Designing a minibinder against an exosome protein from Thermocladium

This site on an exosome protein from Thermocladium posed a mixed chemical problem. Exposed leucines lay along a helix, with aspartates and basic side chains close by. Covering leucines releases water favorably, but covering a charge is costly unless it finds a polar partner. The starting binder had 63 residues in three helices. All structures and effects on binding described here were computed, not measured.

Target sequence: MRCRIDKIEAEAHVHATEDQGRVVRALMNALGPGFDYEATSAQGHYGNPITIVRAVVDRSNGCPDRVASRLISMLGELDRQLLVLTADDRMEGGRLYLRLNKQAAYLGSMRLDDGGDVVRLIIYFNPGIAWGRDAKSLIGELVGQ

Starting binder: NKAKKFLNTFKEVEELYKGGIKKEIMLELFERAFRFFIKSKGTSEEEKKEIKEIYLSFLKAAQ

Structure prediction before any mutation:
């Protein structure tokens, strides 16, 4: 079966006052078991230290579709409706941008959150699937599966 | 224009309500859509003002 999704990138920031292990857990709860992460040091806008934890899911472990489907199934019905309603503002160039509440993710729940301190995901749809497709239609199929 | 997009989203939620979702779900979706557009990168201060006006008008009408 051909993959509908080529890649998923997931990222979260570890602020100086946070436990990296908790943030990594939030990231891994969003992706499911079996993925590695990388941690890199960076500086925020004012030079404050942060650590960026990042994971990439690609076709090397099967279709990333499975990871996306699992994540979507964990959203509450209201969040799934909100995702479709706002789809045009979350898609760009065949990429779906999702933001999840970081604390909820640590606790094992998936909740959309439009704040600045989130688990961020970029879902890269296969260009042949996304080409010319209306965002609401594409995301509606993802939500409805 | 983000305010126009919010207004269109508001109309879509109204259609869901006409289609049978509960009033409390409709109100929650309006609030969540409002928060999304207010916090979106690239929403100008003038757009935020318009979005707030649309949302407040809805809240008054829903009493």
């Amino acid at each position: 079966m051909r993959c509908r999704i080529d890649k998923i990138e997931a990222e979260a920031h570890v602020h100086a006052t946070e436990d990296q292990g908790r943030v990594v857990r939030a990231l891994m709860n969003a992706l499911g078991p079996g993925f590695d992460y990388e941690a890199t040091s960076a500086q925020g806008h004012y030079g404050n230290p942060i650590t960026i934890v990042r994971a990439v899911v690609d076709r090397s472990n099967g279709c990333p579709d499975r990871v996306a489907s699992r994540l979507i199934s964990m959203l509450g019905e209201l969040d799934r409706q909100l995702l479709v309603l706002t789809a045009d503002d979350r898609m760009e160039g065949g990429r779906l941008y999702l933001r999840l509440n970081k604390q909820a993710a640590y606790l094992g729940s998936m909740r959309l959150d439009d704040g600045g301190d989130v688990v961020r995901l970029i879902i890269y749809f296969n260009p042949g699937i996304a080409w010319g497709r209306d965002a609401k239609s594409l995301i509606g199929e993802l939500v409805g599966q | 224009n983000k305010a126009k997009k919010f207004l269109n989203t508001f109309k879509e939620v109204e259609e869901l309500y006409k289609g049978g979702i509960k009033k409390e779900i409709m109100l929650e979706l309006f609030e969540r859509a409002f928060r999304f557009f207010i916090k979106s990168k690239g929403t100008s201060e003038e757009e935020k003002k318009e979005i707030k006006e649309i949302y407040l008008s809805f809240l008054k009408a829903a009493q």

Every mutation was in the binder, and residues numbered 78 or higher belong to the target. At the start, E12, V13 and L16 of the binder's first helix gathered around target L85, while K2 and K5 paired with D89, and E12 with K136. On the second helix, L29 lay among the target leucines, R32 paired with D79, and F36 rested against T86, D89, R90 and D114. Each step began from the best design so far, called the working design.

Step 1. With E12I/L29E/K39M in place, the target was predicted to be engaged far worse than by the starting design, which was retained. The variant could not be placed reliably on the target. L29 had nestled against L78, Q81, L82 and L85, where a carboxylate would probably be costly to bury. Isoleucine could not reproduce the salt bridge from E12 to K136, and methionine removed a positive charge beside D114, so any of the three mutations could have contributed.

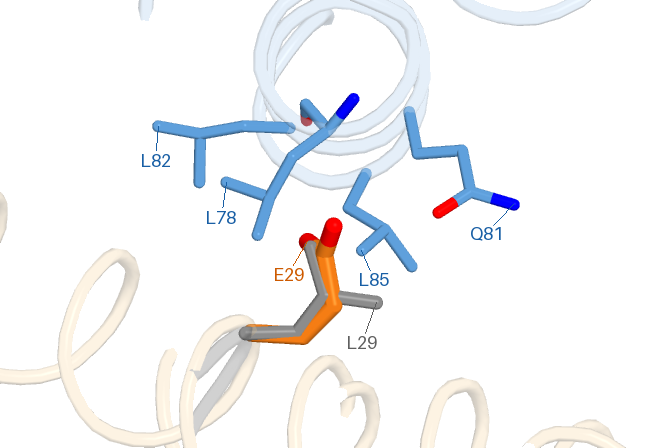
L29E is laid onto the earlier pose near L78, Q81, L82 and L85, with the old side chain gray, the new one orange and target residues blue. Throughout, dashed lines are the polar contacts of just the one model drawn; the discussion ignores those that don't recur across predictions.

Step 2. With K5E/L29W/R32H, the binder was expected to hold the target far less avidly, and the mutations were dropped. No dependable complex emerged, leaving only the old contacts as clues. K5E put a negative charge where lysine had paired with D89, and R32H shortened the side chain that had reached D79. Tryptophan may also have been too bulky for the space L29 occupied.

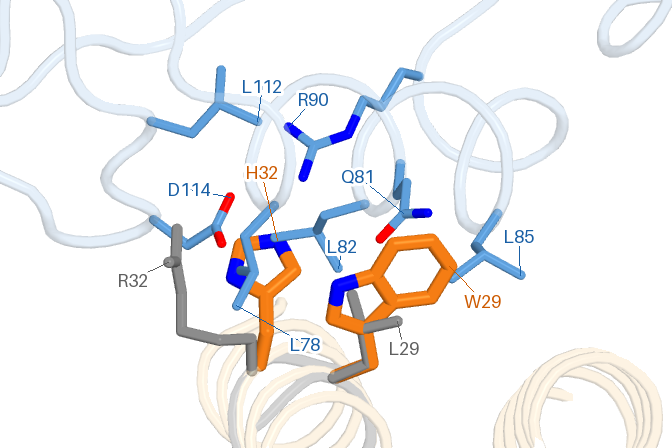
L29W and R32H are laid onto the earlier pose beside target L78, Q81, L82 and L85.

Step 3. If I25V/R32M/F37L were made, binding would probably be severely compromised, according to the prediction, so the starting design stayed. The variant's placement was uncertain. I25 had only grazed Q81, whereas R32 had lain along L78 and L82 while pairing with D79, and F37 had rested on D89. Methionine could mimic arginine's hydrocarbon stem but not its charge, a plausible cost that was not tested alone.

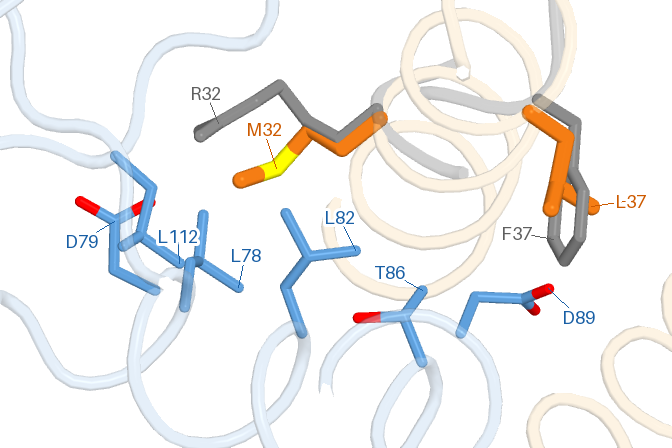
R32M and F37L are shown with target L78, D79, L82, T86 and D89.

Step 4. With S40Q in place, the modelled target was engaged better than by the working design, and the mutation was kept. S40, in the loop after the second helix, had made no lasting contact. Glutamine formed a hydrogen bond to the backbone of D89, suggesting that its extra length let a polar group span a gap that serine could not.

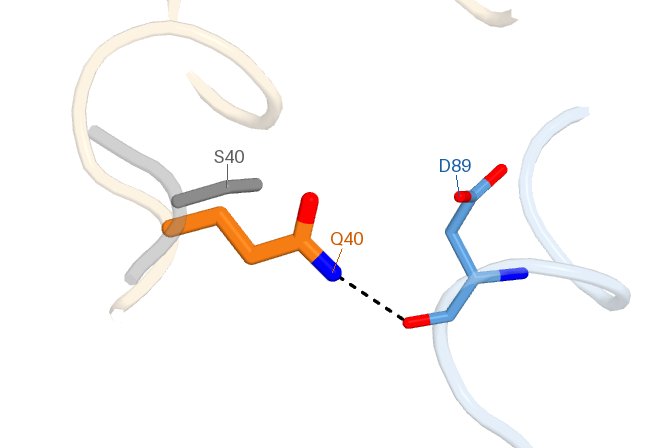
S40Q is shown beside target D89.

Step 5. With I25D/T43V/I51M, the binder was predicted to bind more avidly, and all three were carried forward. On the second helix, I25 had merely brushed L78 and Q81, while D25 settled against L78. Loop position 43 and third-helix position 51 had no stable target contact before or after. Elsewhere, binder T9 came onto L85, but R32 left L78 and Q40 lost its hydrogen bond. These mixed changes did not clearly explain the gain.

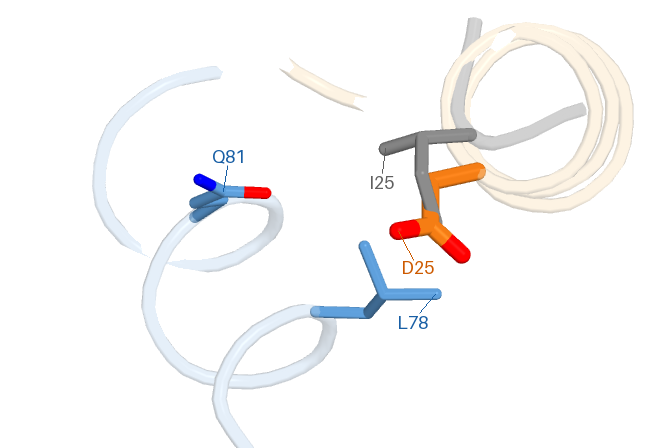
I25D is shown with target L78 and Q81.

Step 6. If V13Q/D25P/R32T were made, predicted binding would be badly compromised, and the working design was left alone. No trustworthy arrangement of the two proteins was found. Glutamine put a polar amide where V13 had met L85, proline could have disturbed the second helix, and threonine lacked the reach and charge with which R32 had bridged to D79.

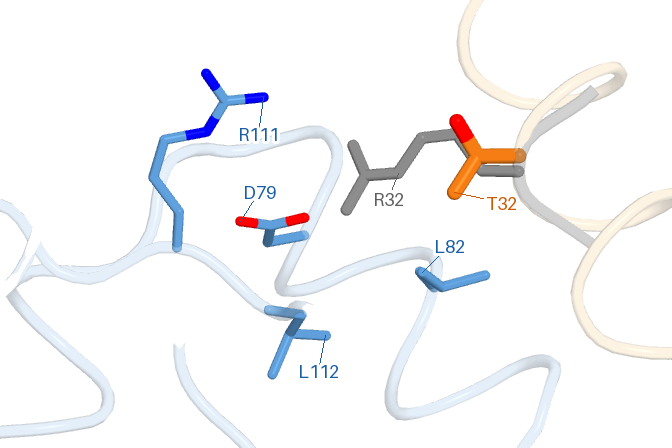
R32T is shown among target D79, L82, R111 and L112.

Step 7. With E28Y/A33V/L59V in place, the computed engagement of the target was better, and this became the working design. Tyrosine lay against L78 as glutamate had, perhaps offering the leucine a more suitable nonpolar face. V33, also on the second helix, lightly touched L82 and L85, where alanine had skimmed only L82. Position 59 on the third helix remained out of contact. R32 gained a salt bridge to D114 as F36 withdrew from that residue. No single mutation could be credited.

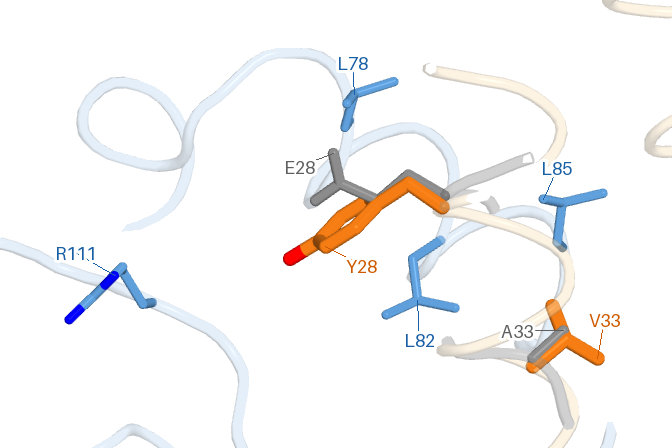
E28Y and A33V are shown with target L78, L82, L85 and R111.

Step 8. With I21L/M26A/Y28F, the binder was expected to bind much as before, and the set was not adopted. Phenylalanine covered L78 as tyrosine had, which suggested that the hydroxyl was dispensable. Loop residue 21 still only grazed Q81, and position 26 had no persistent contact in either form. Binder L16 lost its contact with Q81 without evident net cost.

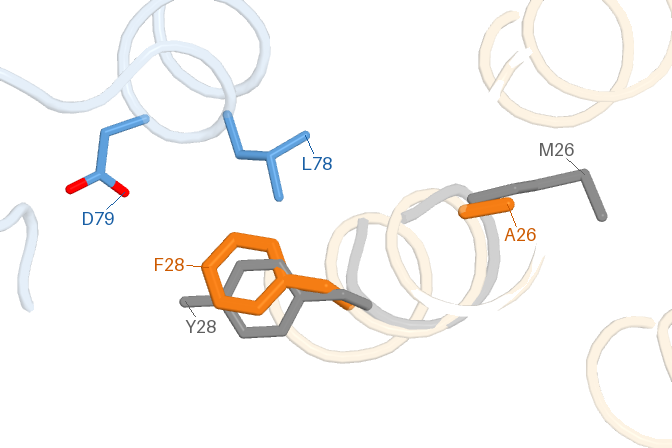
Y28F and M26A are shown with target L78 and D79.

Step 9. If L29I/V33A/F37M were made, binding would be expected to suffer greatly, so they were discarded. L29 had spanned L78, L82 and L85, but isoleucine held only L78. The two residues are isomers, and branching nearer the backbone may have spoiled the fit. M37 merely skimmed T86 and D89 where F37 had pressed on D89, and A33 remained marginal. Binder L16 also came away from Q81 and L85. New contacts from F36 to D114 and Q40 to D89 evidently did not compensate.

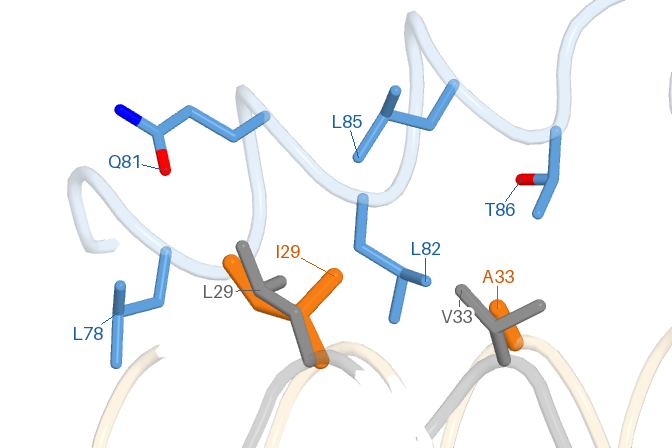
L29I and V33A are shown against target L78, Q81, L82, L85 and T86.

Step 10. With S57A in place, the target was predicted to be engaged about as well as by the working design, which kept its serine. Neither side chain at this third-helix position made a sustained contact, so removing the hydroxyl presumably changed little at the interface.

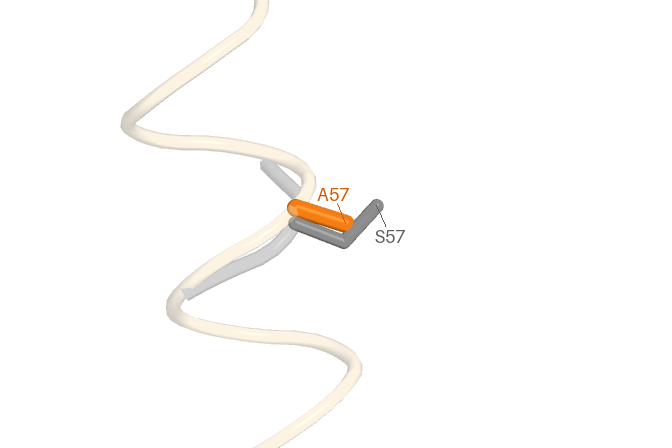
S57A is shown with no target residue near enough to be drawn.

Step 11. With L16A/I21N/F36I, the modelled binder bound far less avidly, and the mutations were rejected. Alanine could not reach Q81 and L85 as L16 had, and N21 gave up a faint touch on Q81. I36 retained T86 and D89 and added L82 and D114, but lost R90. Binder K5 switched its salt bridge from D89 to D88, Y17 gained a hydrogen bond to Q81, and F37 and K39 lost their packing. Trimming two large hydrophobic side chains may have shifted the whole interface.

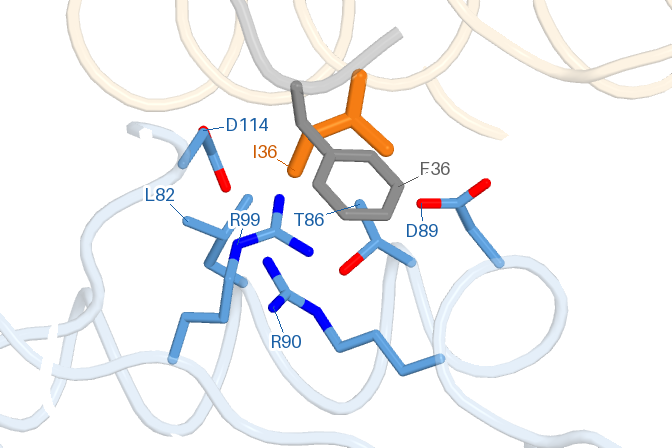
F36I is shown among target L82, T86, D89, R90 and D114.

Step 12. If R35S were made, computed binding would be essentially untouched, and the arginine stayed. R35, on the second helix, had made only glancing contact with D114, whereas serine formed a hydrogen bond to it. A new hydrogen bond need not bring a net gain, since both partners must give up bonds to water, and that may have applied here.

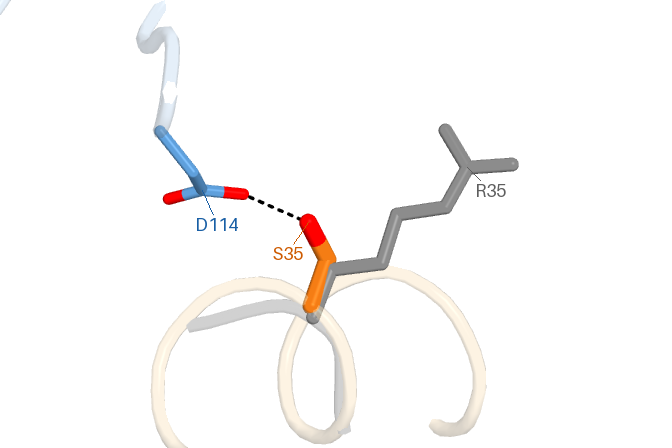
R35S is shown beside target D114.

Step 13. With E12H/L29F/F36Y in place, predicted engagement was far worse, and none was retained. H12 lost the salt bridge to K136 and most of the contact with L85. Yet F29 kept all the leucine contacts and added Q81, Y36 added contact with D114 and a hydrogen bond to D89, and binder K2 paired with D89. The loss at position 12 or strain from the larger side chains may have outweighed these additions, but the contacts did not settle the cause.

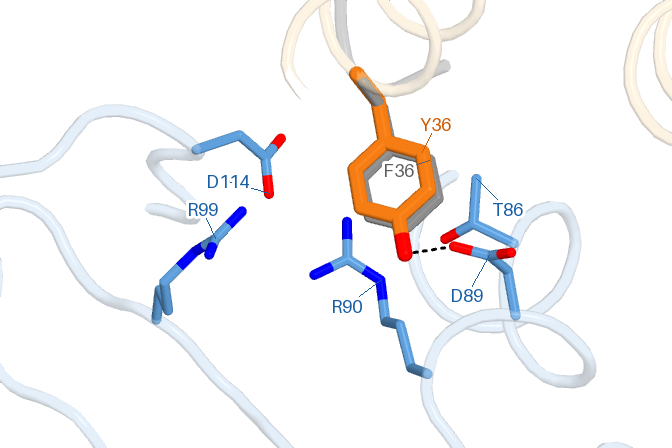
F36Y is shown with target T86, D89, R90, R99 and D114.

Step 14. With V13E, the binder was predicted to bind far less avidly, so valine was kept. Glutamate still lay against L85, but binder L29 slipped off L85 and onto Q81. Because this mutation came alone, the loss could be assigned to first-helix position 13. The likely reason was the cost of stripping water from a carboxylate beside a leucine, which offers it no polar partner.

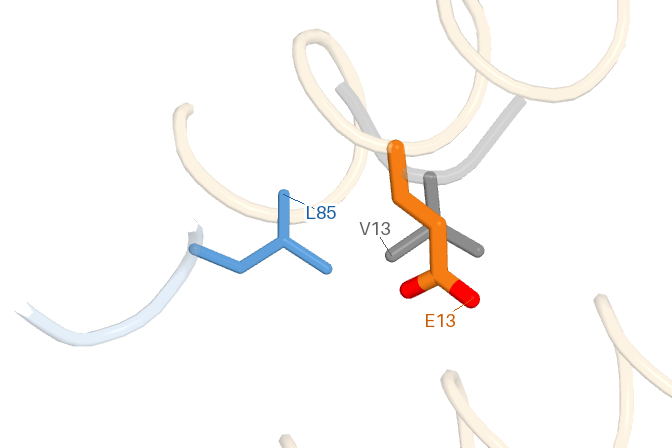
V13E is shown against target L85.

Step 15. If Y28L/K39S/Q40R were made, modelled binding would probably be little changed, and the working design stood. Leucine took over from tyrosine on L78. S39 lost the packing and backbone hydrogen bond that K39 had made with D114, while R40 lay against D89 and bonded to its backbone, where Q40 had been only loosely in touch. R32 lost its bridge to D114 as F36 regained contact there. Gains and losses may have cancelled.

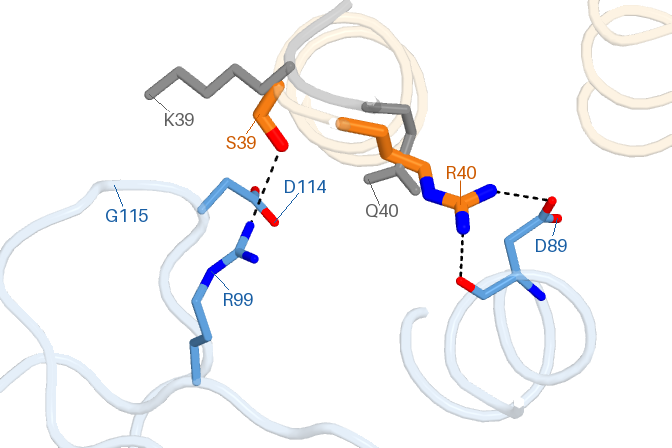
K39S and Q40R are shown with target D89, R99, D114 and G115.

Step 16. With E12W/L29F/F36H in place, the target was expected to be engaged far worse, and the set was abandoned. No reliable binding geometry was obtained. As in step 13, the charge that paired with K136 was removed and a ring replaced L29 among the leucines. Histidine also offered a smaller, more polar face than F36 had presented to T86, D89 and R90. Their separate effects remained unknown.

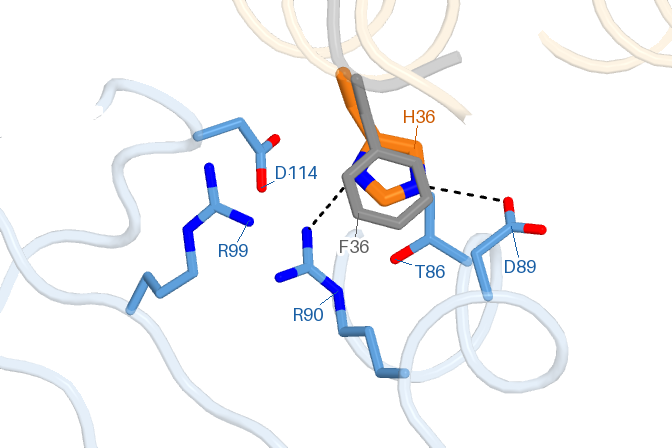
F36H is shown among target T86, D89, R90, R99 and D114.

The best design overall was the one reached in step 7, carrying I25D/E28Y/A33V/S40Q/T43V/I51M/L59V. It was predicted to bind far better than the start, with a confidently modelled interface.

Final binder: NKAKKFLNTFKEVEELYKGGIKKEDMLYLFERVFRFFIKQKGVSEEEKKEMKEIYLSFVKAAQ

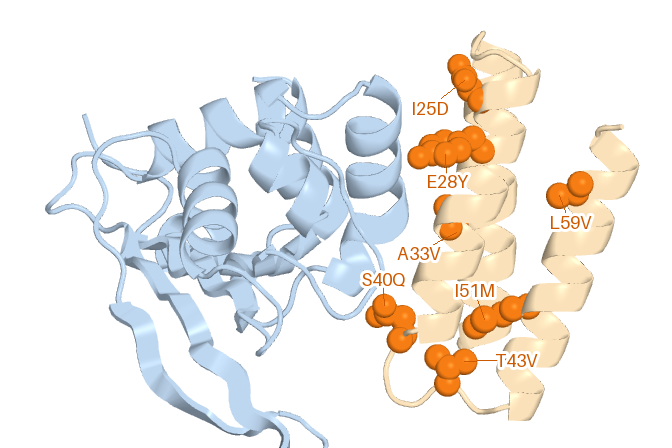
The whole final complex is shown with the target pale blue, the binder pale orange and side chains that differ from the start as orange spheres.

For this target, the predictions favored a closely fitted nonpolar center, with binder L29 across L78, L82 and L85, and V13 and L16 against L85. Position 28 covered L78 and accepted tyrosine, phenylalanine or leucine. F36 and F37 extended the packing toward D89, with F36 also reaching T86 and R90. Around this center they favored complementary charges: K5 for D89, E12 for K136, and R32 for D79 and D114. K39 also met D114, although it could be replaced alongside other mutations.

The clearest thing to avoid was a negative charge at position 13. Every variant that replaced E12, L16, L29, R32, F36 or F37 was also predicted to bind far worse, though always with other mutations present. The predictions thus favored preserving the shape and charge of those side chains and exploring the rim, at positions such as 25, 28 and 40.